# Design review: a minibinder against RimI

The target is the bacterial ribosomal protein S18 acetylase RimI.

Target sequence: MDIRIATSKDIDTLMDIRLEMLRVVNHMEEDEPFSEQLLECSKDYFLNGNQTTCLVFDGDKAVGCASISYIEVMPTYSHPTGKRAHLMNVYTNKNYQRQGIAKQMVNLLIDDAKEKHATEISLDATDEGRPLYEKLGFKASEECMVMSI

Starting binder sequence: GKKRIRRYPAKDENGQPAFVLVEDEDGKMRIKAVYIKRPFSDEPREFKAERVYAKDGKLYIEVSRKGLKRTVIIEKFRSPEDPKKILEENKHLQ

The two are predicted to dock like this:
């Protein structure tokens, strides 16, 4: 398996595996379309967003990905730079799971976050993913509140 | 009989996007899972269906997860008979 940071030359691969993941996690029906806005915004984000994405290849086939988004917020006493990161888009094709691939990708992105001086990494864990993230040092937080607008 | 999983788009009571997976076996339509999407996460969160009822042409599913309670609402169906079939097959939730 080859694990590497994606570049703009990987845009078609990035989109293909992203959409594959979204079909899987959303239990999408075979012919259910993605909105044009989602497709356009996702492509722009991979090309121009403040993010790092890695890809895992088995030969020429991408079989996994993980992304980290970099976020700037108001500096605080505990985080004086205001630099945060959000891990997302963590996916391994079902035929390649339970081989340590997710751990390798996430460790690579944690290192990227340290290099970029983020002082906090957040994520939204699944029940299945939580043991991995806890082992890596993530701790559950109970203070998050959301509102749809 | 053949089993088919049907995905019904939905919303929670706050307008948050959701969906319901319904297992359809020869017109017997059992709620398999209820998911509410999360704004900054790729993976939706699974909730347990606790109660289902119909009101004003919509299907309301009261759900819970680790003490958190929500209502998920299906407004659009594949056929006019779906709400009745779903209610009938899921009587244990009423």
């Amino acid at each position: 398996m080859d694990i590497r940071i994606a570049t703009s030359k990987d845009i078609d691969t990035l989109m293909d595996i992203r959409l594959e993941m979204l079909r899987v996690v959303n239990h999408m029906e075979e012919d259910e379309p993605f909105s044009e806005q989602l497709l356009e915004c996702s492509k722009d984000y991979f090309l121009n967003g403040n993010q790092t994405t890695c890809l895992v290849f088995d030969g020429d086939k991408a079989v996994g990905c993980a992304s980290i988004s970099y976020i700037e917020v108001m500096p605080t006493y505990s985080h004086p730079t205001g630099k945060r990161a959000h891990l997302m888009n963590v996916y391994t094709n079902k035929n390649y799971q339970r081989q340590g691939i997710a751990k390798q990708m996430v460790n690579l992105l944690i290192d990227d976050a340290k290099e970029k001086h983020a002082t906090e990494i957040s994520l939204d864990a699944t029940d299945e993913g939580r043991p991995l993230y806890e082992k890596l040092g993530f701790k559950a937080s109970e203070e998050c509140m959301v509102m749809s607008i | 009989g053949k089993k088919r999983i049907r995905r019904y788009p939905a919303k929670d009571e706050n307008g948050q996007p959701a969906f319901v997976l319904v297992e359809d076996e020869d017109g017997k339509m059992r709620i398999k899972a209820v998911y509410i999407k999360r704004p900054f996460s790729d993976e939706p969160r699974e909730f347990k269906a606790e109660r289902v009822y119909a009101k004003d042409g919509k299907l309301y599913i009261e759900v819970s997860r680790k003490g958190l309670k929500r209502t998920v609402i299906i407004e659009k169906f594949r056929s006019p008979e779906d709400p009745k079939k779903i209610l009938e097959e899921n009587k244990h939730l009423q």

Every structure and verdict here comes from computed predictions, not from measurements of binding.

## 1. E43H

E43H is predicted to bind better than the starting design. The binder's loop glutamate lies against target V25 and T126, and histidine keeps both contacts while also reaching target M21. A largely neutral ring plausibly suits this mostly nonpolar patch better than a carboxylate does. Binder D42 loses its contact with target L22, but the candidate becomes the incumbent.

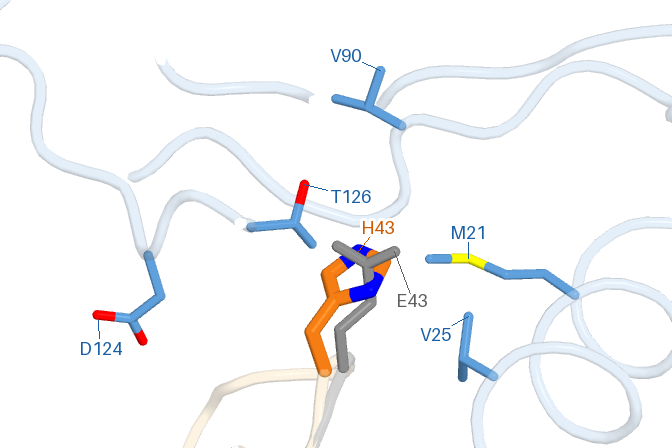
The E43H swap, with the old side chain in gray, the new one in orange, and target M21, V25, V90, D124 and T126 in blue. Dashes in these pictures mark polar contacts in a single prediction; the description keeps to bonds found in a majority of the models.

## 2. L21F+S41N

L21F+S41N is expected to hurt binding badly. In the incumbent, strand residue L21 rests on target H27 and loop residue S41 on target D124. The candidate cannot be placed reliably on the target, so there are no new contacts to compare. Both swaps add bulk and could crowd the interface, but neither can be blamed alone. Both are dropped.

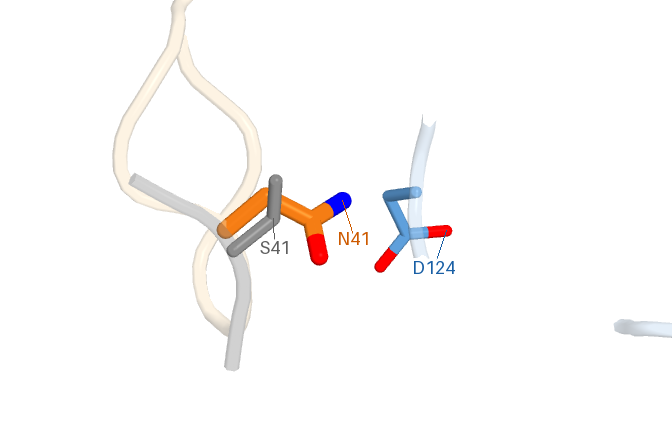
The S41N swap beside target D124.

## 3. K37A

K37A is predicted to boost binding. This loop lysine only grazes target N26, and alanine makes no lasting contact. Binder H43 also loses its contact with target M21, which suggests that contact is dispensable. The contacts do not explain the gain, though shedding a flexible, charged side chain with no clear target partner may help. The incumbent now carries E43H+K37A.

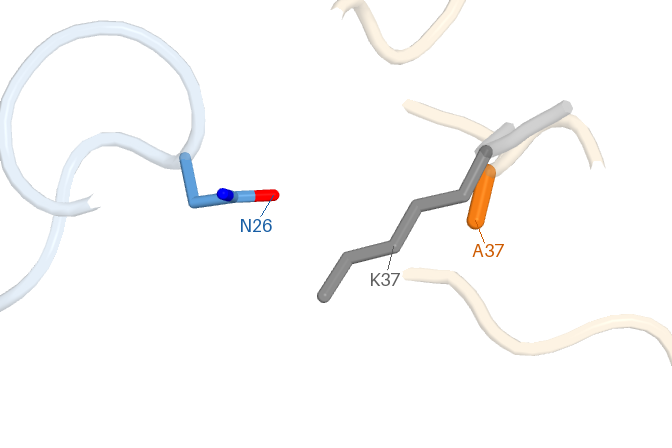
The K37A swap near target N26.

## 4. D42T

With D42T, the design is predicted to bind far more weakly. The binder's loop aspartate forms a salt bridge with target R18, touches M21 and hydrogen bonds to the backbone of N89. Threonine still contacts R18 and M21 and hydrogen bonds to R18, but gives up the charge pair and the N89 bond. Binder R38 also loses its salt bridge to target D124, and binder S41 its hydrogen bond to the same residue. The carboxylate therefore seems to position the surrounding loop, and D42 stays.

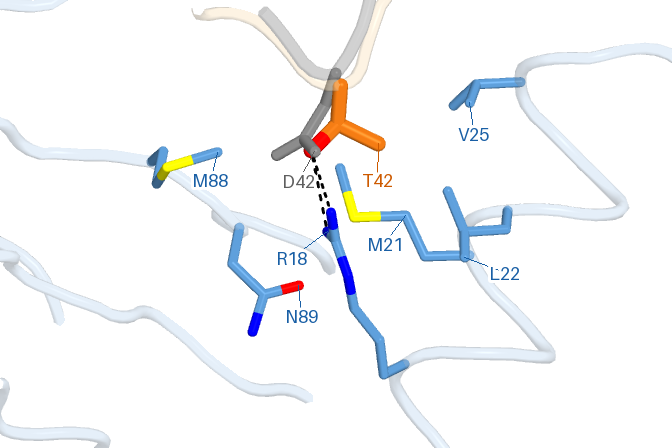
The D42T swap among target R18, M21, L22, V25, M88 and N89.

## 5. L21Y+R38H

L21Y+R38H is predicted to diminish binding sharply. Tyrosine keeps leucine's contact with target H27 and adds a hydrogen bond to it. At binder position 38, arginine's salt bridge and packing with target D124 give way to a histidine contact with target V146.

Elsewhere, binder R7 gains a hydrogen bond to the backbone of target H27 and loses its backbone bond to E29, while binder R45 picks up a salt bridge with target D124. Binder Y35 loses its hydrogen bond to target H27, and binder R65 its salt bridge with target D127. The new bonds apparently fail to make up for the lost ones. Either swap could be responsible, and neither is kept.

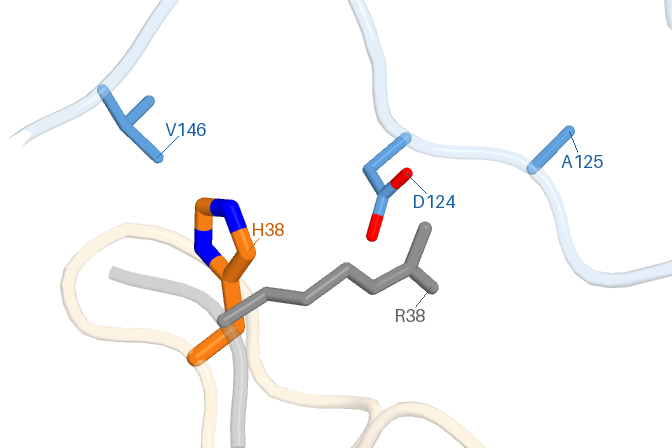
The R38H swap with target D124, A125 and V146.

## 6. R7E

The R7E candidate is predicted to bind much worse. Arginine, on the binder's first strand, lies against target E32, forms a salt bridge with it and hydrogen bonds to the backbone of target N26. Glutamate retains only the bond from its own backbone to target E29 and puts a negative charge near E32. Turning attraction into repulsion is the likely cost, and a new salt bridge between binder R45 and target E143 does not offset it. The incumbent stands.

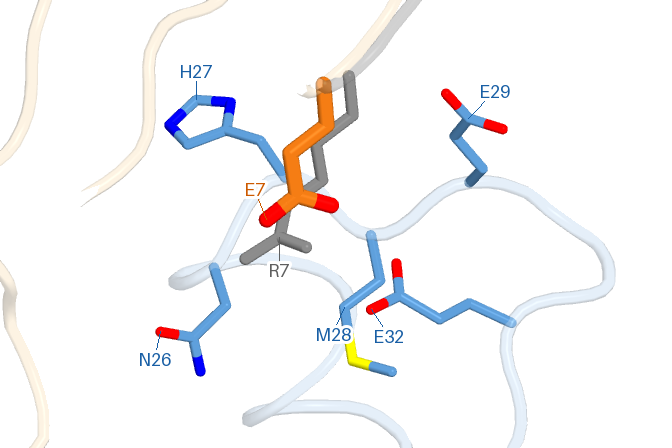
The R7E swap facing target N26, H27, M28, E29 and E32.

## 7. F40L

F40L leaves predicted binding about the same. Either side chain at this loop position only brushes target H86. In the starting design, the hydrogen bond to H86 comes from this residue's backbone, which may be why the ring matters little. The incumbent keeps F40.

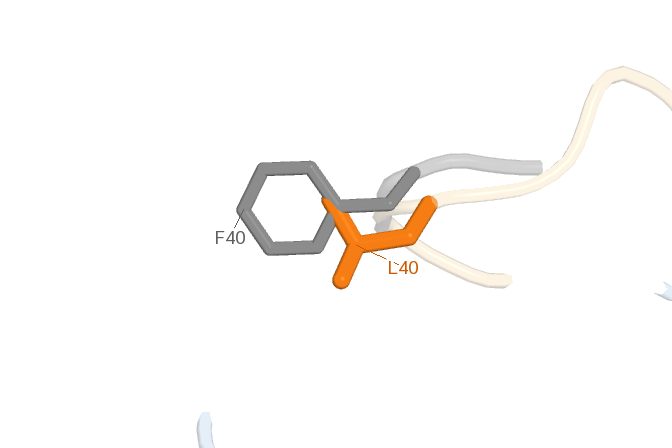
The F40L swap, with no target residue close enough to draw.

## 8. A10V+E46K

A10V+E46K is predicted to bind more tightly. Position 10 is on the binder's first strand and position 46 on its fourth, and neither holds a contact with the target before or after. The gains appear at binder R45, which forms a salt bridge with target D124, hydrogen bonds to the backbone of A125 and lies against T126. Meanwhile, binder P44 loses touch with target V25.

Reversing the neighbouring charge may free R45 to face the target, but no candidate separates that effect from the valine's. Both swaps join E43H+K37A in the incumbent.

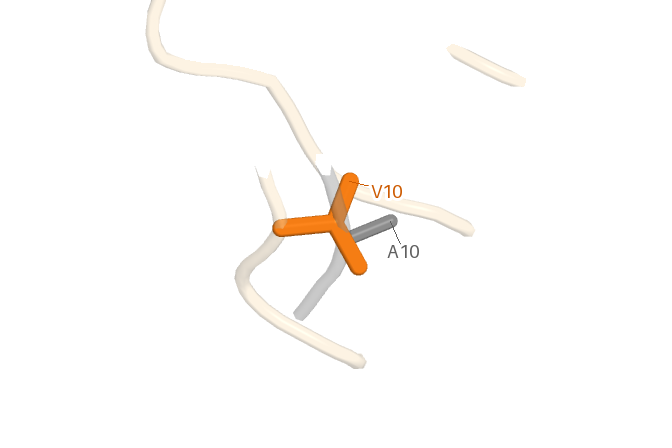
The A10V swap, with no target residue within drawing range.

## 9. E62D

E62D is expected to make little difference. On the binder's fifth strand, neither acid engages the target, and the swap shortens the side chain without altering its charge. Binder R45 loses its contact with target T126 at no evident cost. The swap is not carried forward.

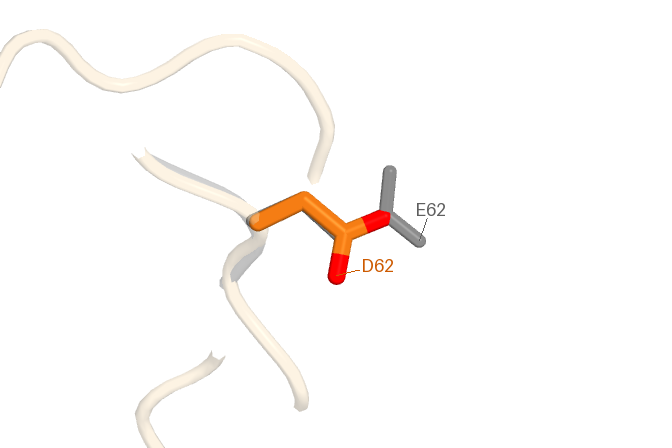
The E62D swap, with no target residue near enough to show.

## 10. I74V

Predicted binding is essentially unchanged by I74V. Neither residue at this site on the binder's sixth strand has a stable target contact, and trimming one carbon preserves a branched, nonpolar side chain. The incumbent remains as it is.

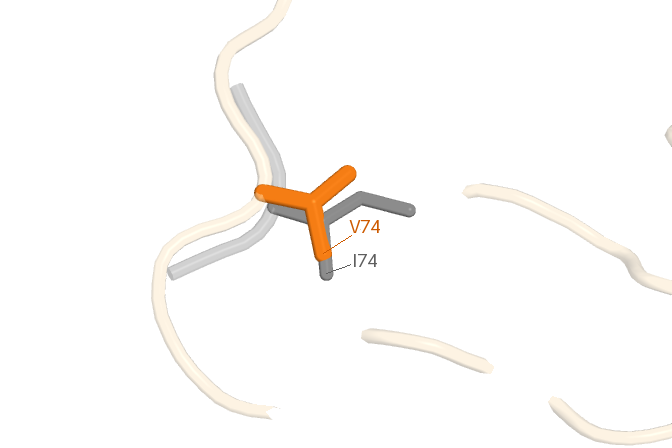
The I74V swap, too far from the target for any of its residues to appear.

## 11. F19S

F19S is expected to hurt binding. The phenylalanine on the binder's second strand sits against target N26 and H27, whereas serine only just reaches N26. Packing is also lost between binder R7 and target E29, and between binder R45 and target T126. A small polar side chain probably cannot replace the broad surface that the ring offers here. F19 is retained.

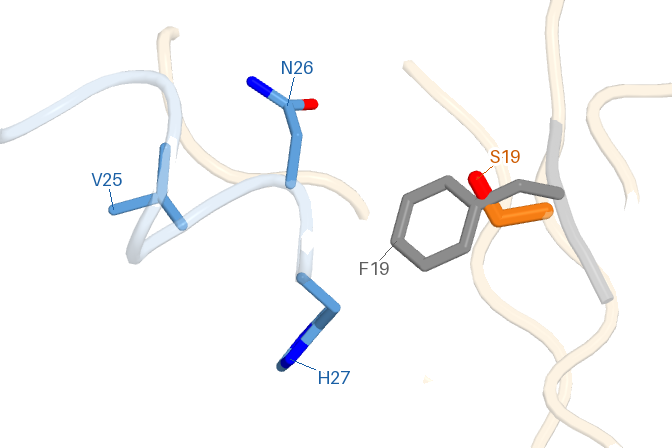
The F19S swap next to target V25, N26 and H27.

## 12. E13Q

The E13Q candidate is predicted to bind about as well as the incumbent. This binder loop residue has no persistent target partner as either acid or amide, so removing its charge breaks no salt bridge across the interface. Binder R45 again slips off target T126. The swap is set aside.

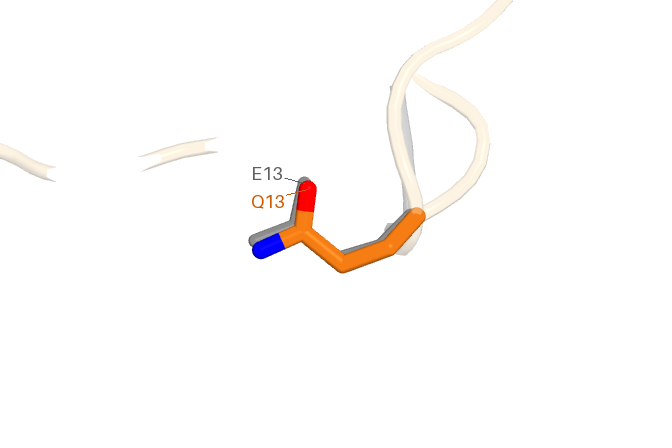
The E13Q swap, with no target residue close enough to include.

## 13. D42Y+R45K

D42Y+R45K is predicted to bind far worse. In the incumbent, D42 engages target R18, M21 and N89, while R45 engages target D124, A125 and T126. No dependable bound arrangement emerges for the candidate. Losing the carboxylate fits the D42T result, and lysine offers fewer hydrogen-bonding options than arginine, but each swap's share is unknown. Neither is adopted.

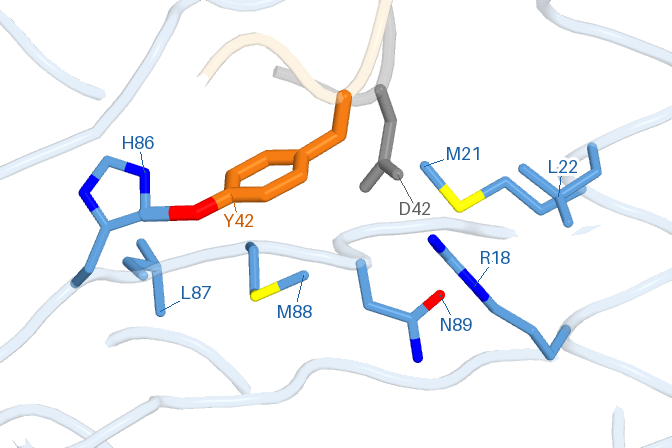
The D42Y swap among target R18, M21, L22, H86, L87, M88 and N89.

## 14. F47W

F47W is expected neither to help nor to hurt appreciably. Neither ring, on the binder's fourth strand, makes sustained contact with the target. Binder R65 loses its salt bridge with target D127, which suggests that this pair alone is not decisive. The incumbent keeps F47.

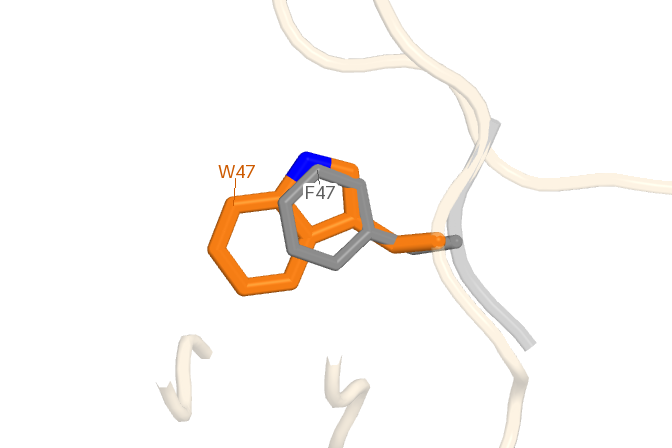
The F47W swap, with no target residue in drawing distance.

## 15. K55E

K55E is predicted to diminish binding greatly. This lysine on the binder's fourth strand has no regular target contact, yet the candidate has no trustworthy placement on the target. The contacts do not explain the result. The charge reversal might disturb the binder's fold or its longer-range attraction to an acidic target. K55 stays.

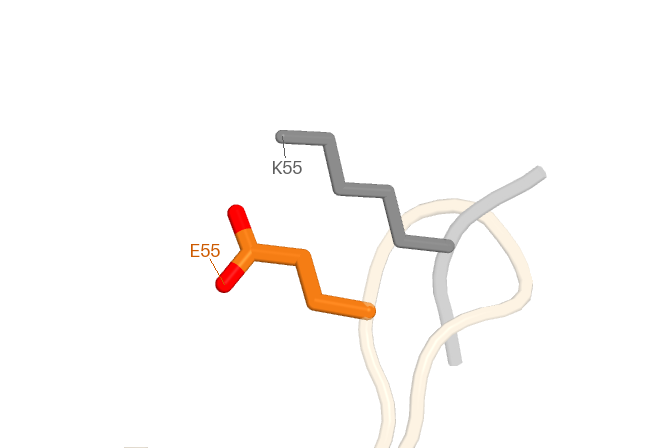
The K55E variant laid onto the earlier design's pose, with no target residue close enough to draw.

## 16. P83A

P83A has little effect on predicted binding. The position lies in the binder's helix, where neither proline nor alanine maintains contact with the target. The incumbent is unchanged.

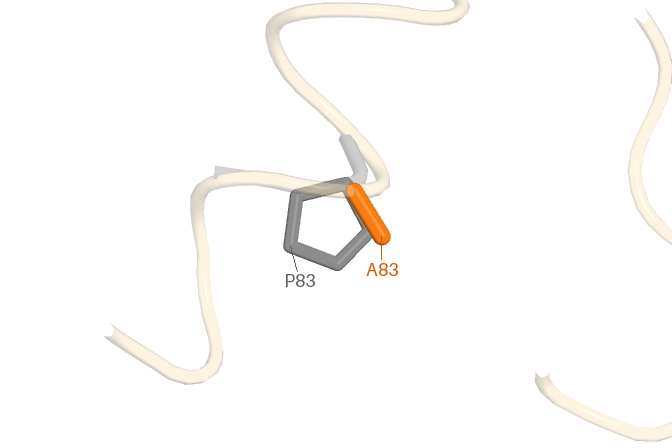
The P83A swap, with no target residue near enough to appear.

## The final design

The best design carries A10V+K37A+E43H+E46K. It is predicted to bind far better than the starting design, and its interface is modelled with confidence.

Final binder sequence: GKKRIRRYPVKDENGQPAFVLVEDEDGKMRIKAVYIARPFSDHPRKFKAERVYAKDGKLYIEVSRKGLKRTVIIEKFRSPEDPKKILEENKHLQ

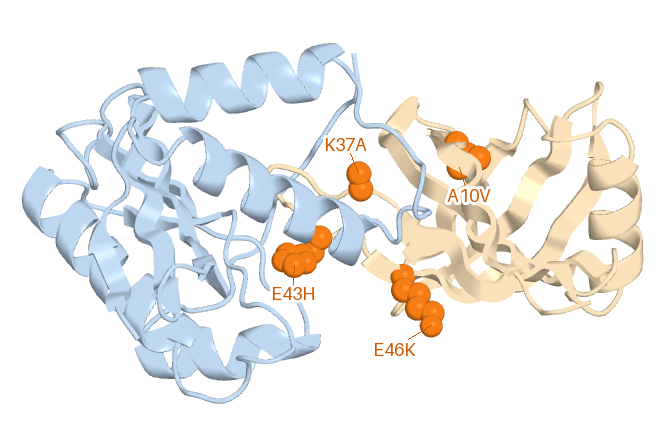
The whole final complex, with the target in pale blue, the binder in pale orange and the side chains that differ from the start as orange spheres.

## What RimI wants from a binder

The predictions favor a loop anchored by aspartate at binder position 42, paired with target R18 and bonded to the backbone of target N89. Beside it, histidine is preferred to glutamate at position 43, against target V25 and T126. Binder R38, S41 and R45 supply positive charge and hydrogen bonds around target D124, although none is swapped in isolation.

Along target N26 to E32, the predictions favor arginine at binder position 7 and a large nonpolar side chain such as phenylalanine at 19, with binder L21 and Y35 against target H27. Further salt bridges join binder R6 and R78 to target E29, and binder R65 and K66 to target D127. Outside the direct contacts, alanine at 37 and the V10 and K46 pair are favored, while the swaps tried at 13, 40, 47, 62, 74 and 83 are about neutral.

The predictions argue against replacing binder D42, shrinking F19 to a small polar residue, or putting an acid at 7 or 55, even though 55 has no target partner. Aromatic residues at binder position 21 also deserve caution: both candidates carrying one are predicted to bind far worse, though each includes a second swap.